Refining a helical minibinder against CbiX

The surface that the binder covers on CbiX, a cobalamin biosynthesis protein from Hahella, is formed by several helices and the loops beside them. It mixes aromatic and aliphatic side chains with some polar and charged ones. The binder has 73 residues and meets it with two helices.

Target sequence, possibly one domain of the protein: MRSQHSTHQYDHTILLAHGSRDEQWAAPFFELEKALIEKYPSVSVAFMELTSPTIEDSVKMAKTKGARQIAILPLFFATGKHLKTDVPAMLEPLRLQYDVTIDLLPPVGEQNRFRQMMMELVGSLLSEHS

Starting binder: SNDEVKSLKILILILEIFQRDVQFDRKSAIRDYEEDGTISKKELKKLLKEIDEQERIIDFFLKIAKKKLKKIS

The predicted pose of the binder on its target:
Amino acid sequence: MRSQHSTHQYDHTILLAHGSRDEQWAAPFFELEKALIEKYPSVSVAFMELTSPTIEDSVKMAKTKGARQIAILPLFFATGKHLKTDVPAMLEPLRLQYDVTIDLLPPVGEQNRFRQMMMELVGSLLSEHS
Amino acid sequence: SNDEVKSLKILILILEIFQRDVQFDRKSAIRDYEEDGTISKKELKKLLKEIDEQERIIDFFLKIAKKKLKKIS
């Protein structure tokens, strides 16, 4: 898929969120996972803390299904302290333990494609008022 | 179209997720200063200003996306 080609570089993509003890806080992340899995079955959500599945849980699951090249896509607006230090430190032992490639991608909010979508949304509003 | 509605709902969900991330970043910055002492007060003020701007941008796009969804659904 193009759908057929979405994974030719990566066998699995982990959508990374922070976590919370509050189940209602975490609900939209699982809703996003459900919305994506129909078209992109090699996607899962993982949390840095307080909420299952953890990053390790998802890496282990992906490896069990044969993944060798895993992407981490942070569901964040911008690069902050956690992406500069905490997340890289969490990933290094997993690379060794599971013998997989793990690439930390720029957060969704900094991706060119996301920014293009935002510009198109604004453009549609401006066209309606012109 | 049904595809446009689905895409917009996913976008709204992502923007709501970003609101949660920004809330966490705010708490983390305050903790780093007040409890851990790992950043200065000057650094805290800079971080909070950046976080406030991000939240404003996210809120703006979320309002626009929700208005569009009502029009097409």

All structures and binding outcomes here are computed, and none is measured. Each variant is compared with the parent, the best design up to that point, and every change is made in the binder.

Binding is evaluated for valine in place of Arg20 and isoleucine in place of Ala65, which together are predicted to hurt it. Arg20, on the first helix, lies against the target's Trp25, Pro28 and Phe29 and hydrogen-bonds to the Trp25 backbone. Valine keeps only a nonpolar contact with Trp25. On the second helix, Ile65 gains the target's Met118 and Leu121, but this may not make up for the shortening at position 20. The parent stays.

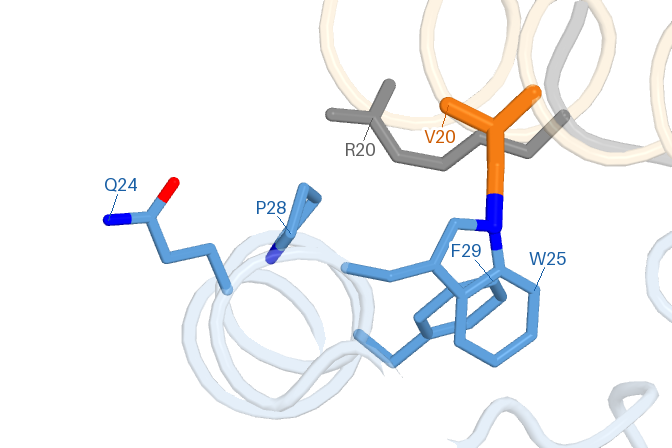
Valine in place of Arg20 near the target's Trp25, Pro28 and Phe29, with the old side chain gray, the new one orange and target residues blue. These views use one predicted model apiece and draw its polar contacts as dashes; a bond that most other predictions lack is treated as absent in the text.

For binding to the target, histidine in place of Phe24, glycine in place of Asp25 and alanine in place of Lys71 are predicted to be inconsequential. His24 meets the target's His18 and His82, as phenylalanine does. Gly25 gives up a marginal contact, and Ala71 loses a salt bridge to the target's Glu128, suggesting that this ion pair at the binder's end adds little. The changes are not kept.

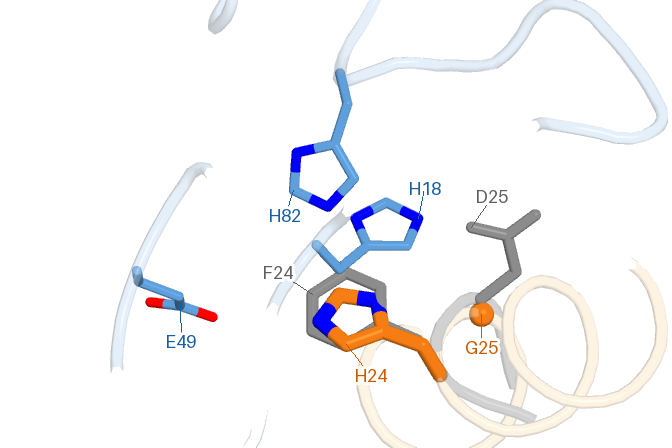
Histidine in place of Phe24 and glycine in place of Asp25, with the target's His18, Glu49 and His82.

With arginine in place of Leu11, glutamine in place of Leu13 and valine in place of Lys71, predicted binding is worse. Arg11 still reaches the target's Met117 and Met118 and adds a hydrogen bond to the Met117 backbone, but it brings charge into nonpolar surroundings. Gln13 largely lets go of the target's Pro28, Glu31 and Leu32, and Val71 only grazes its Glu128. Losing the hydrophobic leucines is a plausible cost, and the variant is dropped.

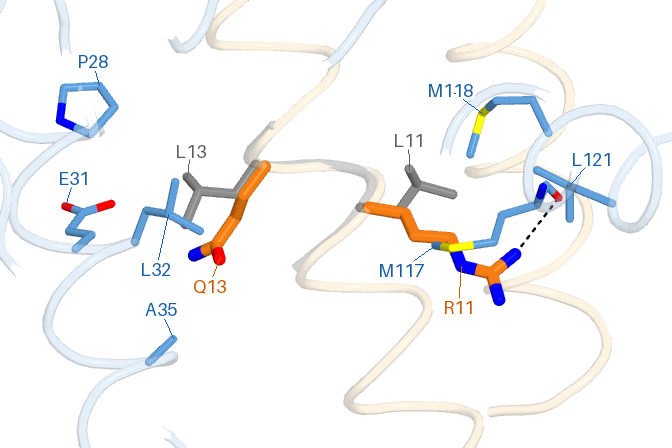
Arginine in place of Leu11 and glutamine in place of Leu13, with the target's Pro28, Glu31, Leu32, Met117 and Met118.

Binding is evaluated for phenylalanine in place of Leu11 and methionine in place of Ile58, a pair predicted to weaken it. Phe11 adds the target's Phe114 and Leu121 to the methionines that leucine covers, while Met58 stays on the target's Phe77. The contacts do not explain the decline, a reminder that touching more need not mean fitting better. The parent is unchanged.

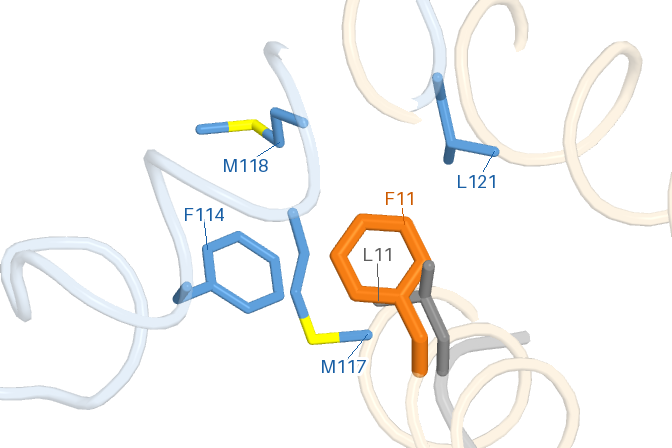
Phenylalanine in place of Leu11, with the target's Phe114, Met117, Met118 and Leu121.

For binding, methionine in place of Ile58 with leucine in place of Phe61 is predicted to be harmful. Met58 again rests on the target's Phe77, and Leu61 keeps the target's Met118 but loses Val122. Since both variants with Met58 fall behind, the more rigid, branched isoleucine may suit Phe77 better, although this change is never tested alone. Neither change is kept.

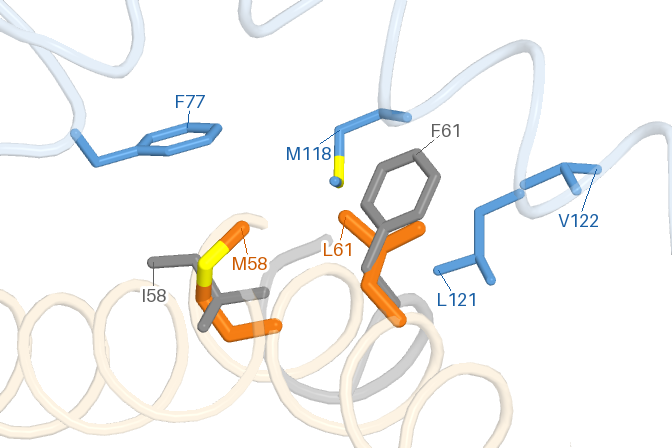
Leucine in place of Phe61 and methionine in place of Ile58, with the target's Phe77, Met118, Leu121 and Val122.

With valine in place of Ile17 and histidine in place of Phe60, modelled binding is essentially unaffected. Valine, one carbon smaller, keeps the target's Pro28, Phe29 and Leu75 and loses Leu32. Phe60 only skims the target's Val122, so little is at stake when histidine leaves it. The parent stays.

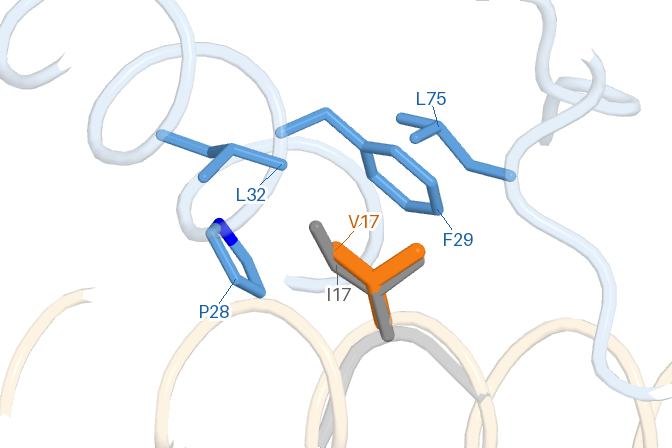
Valine in place of Ile17, with the target's Pro28, Phe29, Leu32 and Leu75.

Binding is evaluated for proline in place of Ile58 and arginine in place of Lys68, which are predicted to hurt it. Pro58 loses the target's Phe77, as does the binder's Gln54 a turn away. Proline lacks a backbone amide hydrogen and may distort the second helix. Arg68 trades contact with the target's Leu121 for a salt bridge to Glu128. Both changes are discarded.

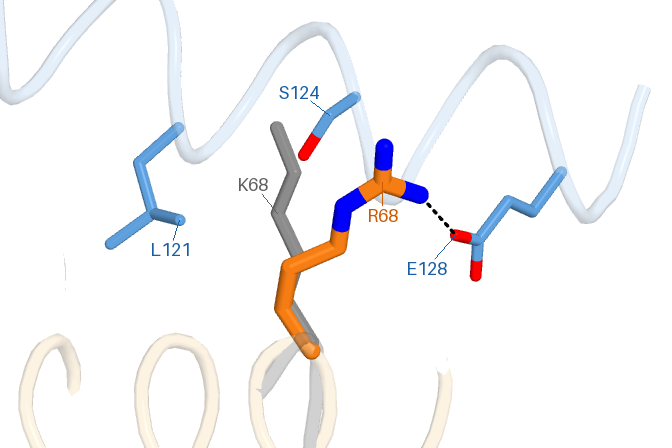
Arginine in place of Lys68, with the target's Leu121, Ser124 and Glu128.

For binding, tyrosine in place of Phe24 with histidine in place of Phe61 is predicted to be beneficial. Tyr24 keeps a ring against the target's His18 and His82, and its hydroxyl allows a hydrogen bond to the target's Glu49. His61 holds the target's Met118 and exchanges Val122 for Leu121, while the binder's Ile14 gains the target's Phe114. The new hydrogen bond is an appealing explanation, but the changes cannot be credited separately. This variant becomes the parent.

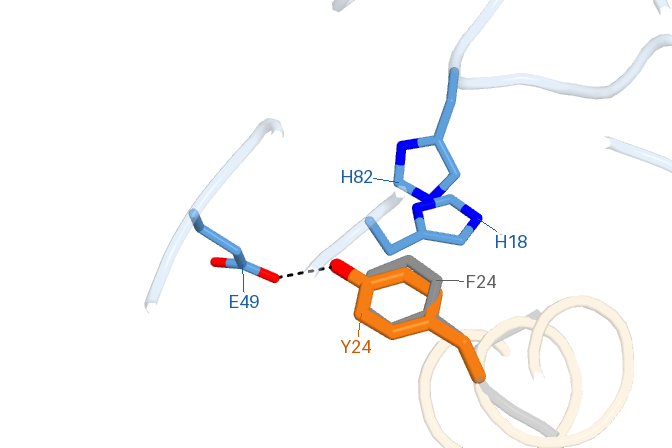
Tyrosine in place of Phe24, with the target's His18, Glu49 and His82.

With methionine in place of Leu13, histidine in place of Phe18 and isoleucine in place of Arg20, predicted binding is far worse. The model finds no reliable placement, so only the old contacts can guide us. Phe18 sits among the target's Leu75, Phe76, Phe77, Val108, Gly109 and Phe114, a hydrophobic pocket where a polar ring is probably costly. Isoleucine also cannot form arginine's side-chain hydrogen bond. The variant is dropped.

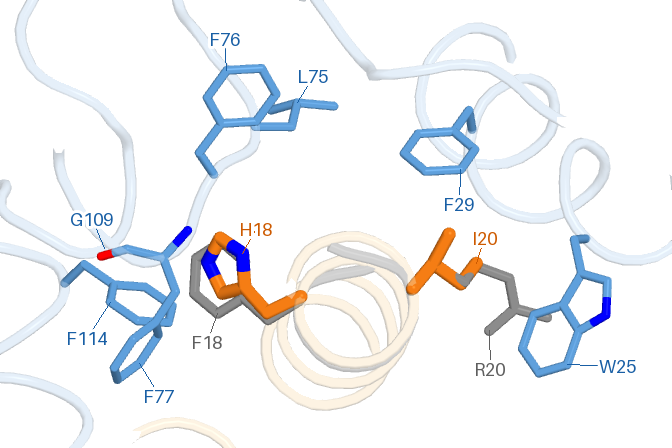
Histidine in place of Phe18 and isoleucine in place of Arg20, with the target's Trp25, Phe29, Phe76, Phe77 and Phe114.

Binding is evaluated for tyrosine in place of Lys6 and valine in place of Ile17, which are predicted to help. Lys6 has no lasting contact, whereas Tyr6 lies along the target's Lys39 and hydrogen-bonds to the backbone of its Ala35. Nearby, the binder's Asp3 pairs with that lysine, and Ile10 gains the target's Leu32 and Leu36. Val17 keeps all of isoleucine's partners. Because Val17 appeared earlier in a neutral variant, Tyr6 is the likelier source of the gain. Both are carried forward.

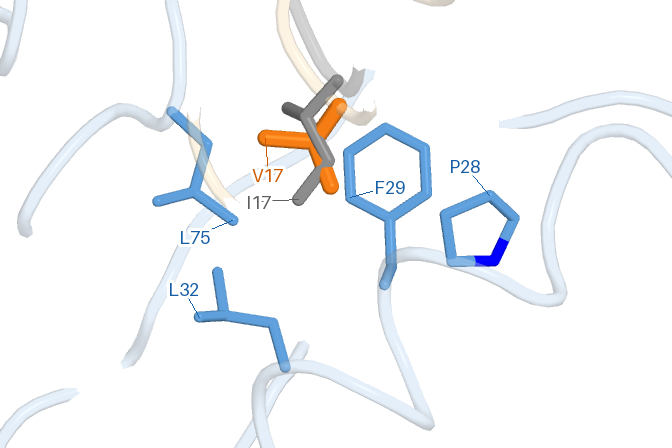
Valine in place of Ile17, beside the target's Pro28, Phe29, Leu32 and Leu75.

For binding, arginine in place of Ile10 with tyrosine in place of Leu11 is predicted to be very harmful. Arg10 keeps the target's Ala35 but loses Leu32 and Leu36, and the binder's Asp3 and Tyr6 both release the target's Lys39. Tyr11 spreads onto the target's Met118 and Leu121, much as phenylalanine did. Charge on a leucine-lined patch probably unsettles this end of the helix, and extra bulk at position 11 may add to the cost. The parent stays.

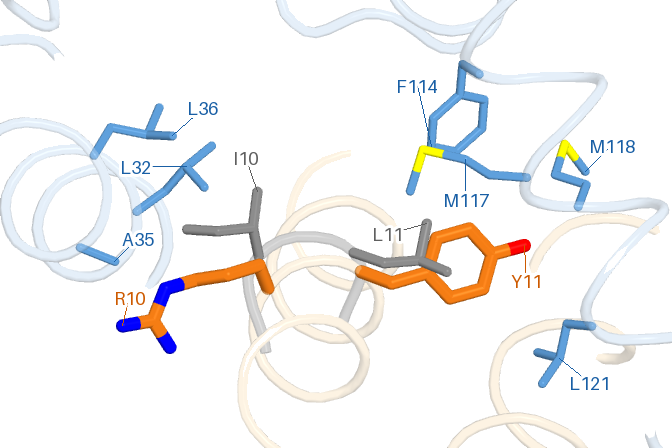
Tyrosine in place of Leu11 and arginine in place of Ile10, with the target's Leu32, Ala35, Leu36, Phe114, Met117 and Met118.

With lysine in place of Glu16, leucine in place of Phe18 and lysine in place of Arg20, predicted binding is better. Glu16 sits near the target's Glu31, so replacing it should relieve repulsion, although Lys16 itself only brushes the target's Pro28. Leu18 gives up the target's Leu75 and Gly109 but stays in the hydrophobic pocket, and the binder's Ile14 and Leu15 gain the target's Val108 and Phe114, respectively. Lys20 still spans the target's Trp25, Pro28 and Phe29 and hydrogen-bonds with Trp25. The credit belongs to the set, which becomes the parent.

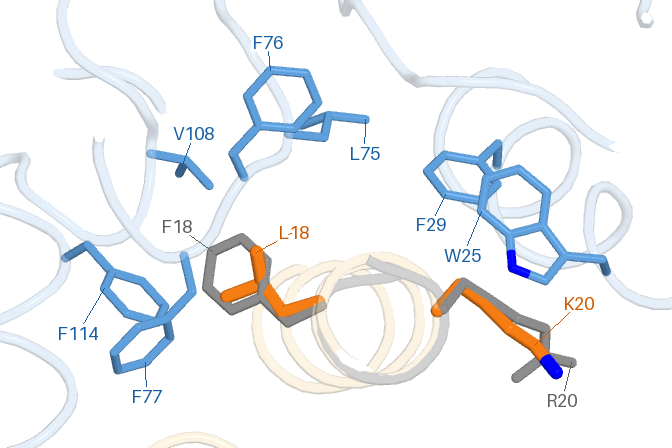
Leucine in place of Phe18 and lysine in place of Arg20, with the target's Trp25, Phe29, Phe76, Phe77, Val108 and Phe114.

Binding is evaluated for tryptophan in place of Tyr24 and methionine in place of Ala65, which are predicted neither to help nor to hurt. Trp24 loses the hydrogen bond to the target's Glu49 but adds Trp25 and His82 alongside His18. Met65 gains the target's Met118, while the binder's Ile64 loses the target's Leu121. Gains and losses may cancel, and the parent stays.

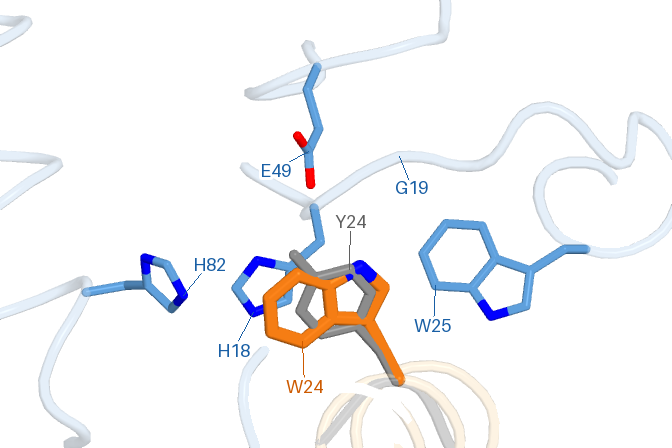
Tryptophan in place of Tyr24, with the target's His18, Trp25, Glu49 and His82.

For binding, histidine in place of Lys16, isoleucine in place of Val17 and histidine in place of Lys20 are predicted to be very harmful. No dependable complex emerges. Earlier parents accommodate Ile17, and Lys16 has little contact, so suspicion falls on His20, which lacks lysine's flexible reach across the target's Trp25, Pro28 and Phe29. None of the changes is kept.

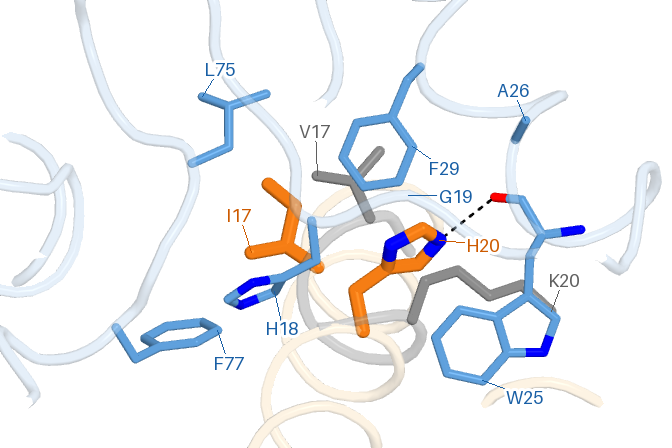
Histidine in place of Lys20 and isoleucine in place of Val17, with the target's Trp25, Phe29, Leu75 and Phe77.

With tyrosine in place of Lys20 and lysine in place of Ile64, modelled binding is worse. Tyr20 covers the same target residues but loses the hydrogen bond with Trp25. Lys64 still meets the target's Leu121 and Leu125, now bringing a charge close to them. Either mismatch could be responsible, and the variant is set aside.

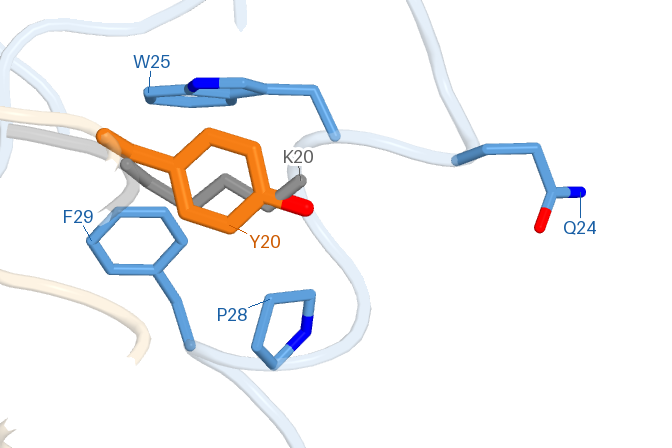
Tyrosine in place of Lys20, with the target's Gln24, Trp25, Pro28 and Phe29.

Binding is evaluated for alanine in place of Lys42 and valine in place of Ile72, which are predicted to make little difference. Neither position on the second helix holds a contact with the target before or after, which probably explains the result. The parent stays.

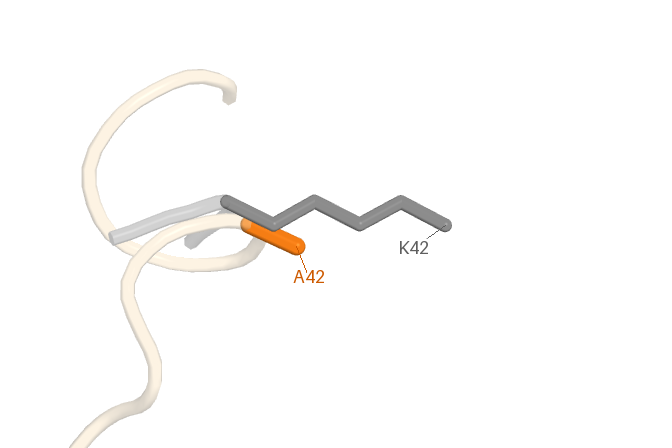
Alanine in place of Lys42, with no target residue near enough to draw.

For binding, threonine in place of Ser7 with phenylalanine in place of Leu15 is predicted to be inconsequential. Thr7, like serine, only grazes the target's Met117. Phe15 extends from the target's Phe114 to Met118 and Leu121, while the binder's Lys68 loses a hydrogen bond to the target's Ser124. Extra bulk on this helix of the target brings no evident gain, and neither change is kept.

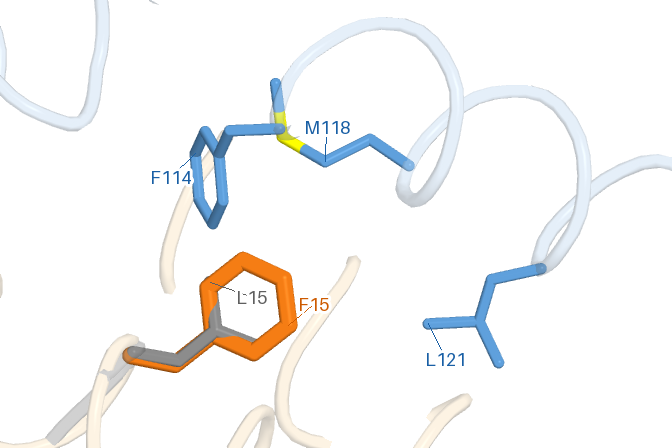
Phenylalanine in place of Leu15, with the target's Phe114, Met118 and Leu121.

With glutamate in place of Leu18 and asparagine in place of His61, predicted binding is far worse, and the binder has no trustworthy position. Glutamate would bury a charge among the target's Phe76, Phe77, Val108 and Phe114, probably a heavy penalty. Asparagine also removes the ring that rests on the target's Met118. The parent stays.

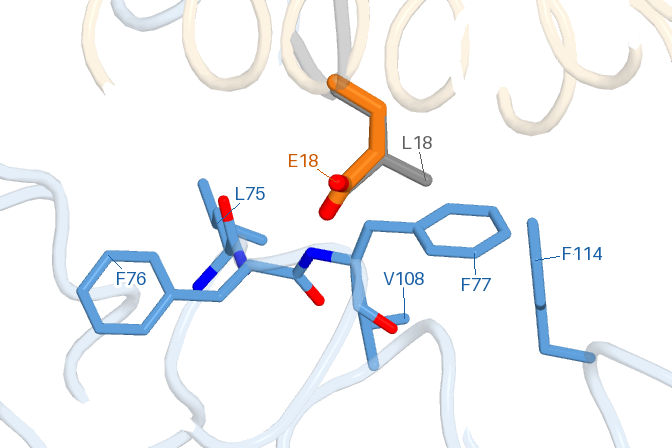
Glutamate in place of Leu18, laid onto the parent's pose, with the target's Leu75, Phe76, Phe77, Val108 and Phe114.

The best design overall carries Tyr6, Lys16, Val17, Leu18, Lys20, Tyr24 and His61. It is predicted to bind far better than the starting binder, through a confidently modelled interface.

Final binder: SNDEVYSLKILILILKVLQKDVQYDRKSAIRDYEEDGTISKKELKKLLKEIDEQERIIDFHLKIAKKKLKKIS

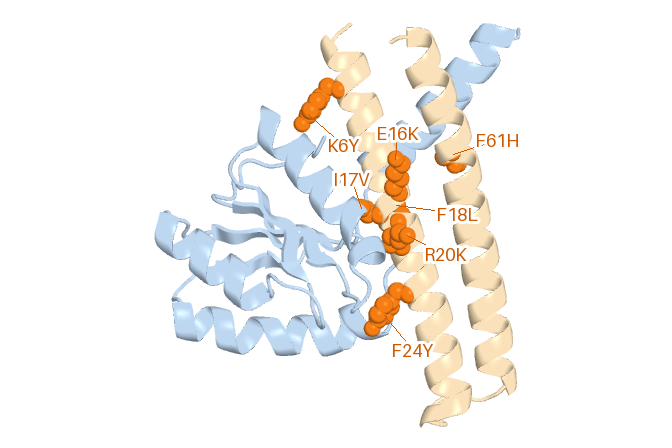
The whole final complex, with the target pale blue, the binder pale orange and side chains that differ from the start as orange spheres.

The predictions favor a nonpolar center along the binder's first helix, though every lesson comes from changes made in groups. Position 18 suits leucine or phenylalanine in the pocket around the target's Phe76, Phe77, Val108 and Phe114. Ile10, Leu13, Ile14 and valine or isoleucine at 17 cover the region around the target's Leu32, with Leu11 against its Met117. On the second helix, the favored residues are Ile58 against the target's Phe77, a ring at 61 against its Met118, and Ile64 against its Leu121 and Leu125.

Around that center, the predictions favor side chains that combine nonpolar surface with a polar tip: Tyr6 by the target's Ala35 and Lys39, lysine or arginine at 20 across its Trp25, and Tyr24 near its Glu49, where other rings seem tolerated. They argue against polar or charged residues at 10 and 18, larger residues at 11, branched or ring side chains at 20, methionine or proline at 58, and possibly an acidic residue at 16 beside the target's Glu31.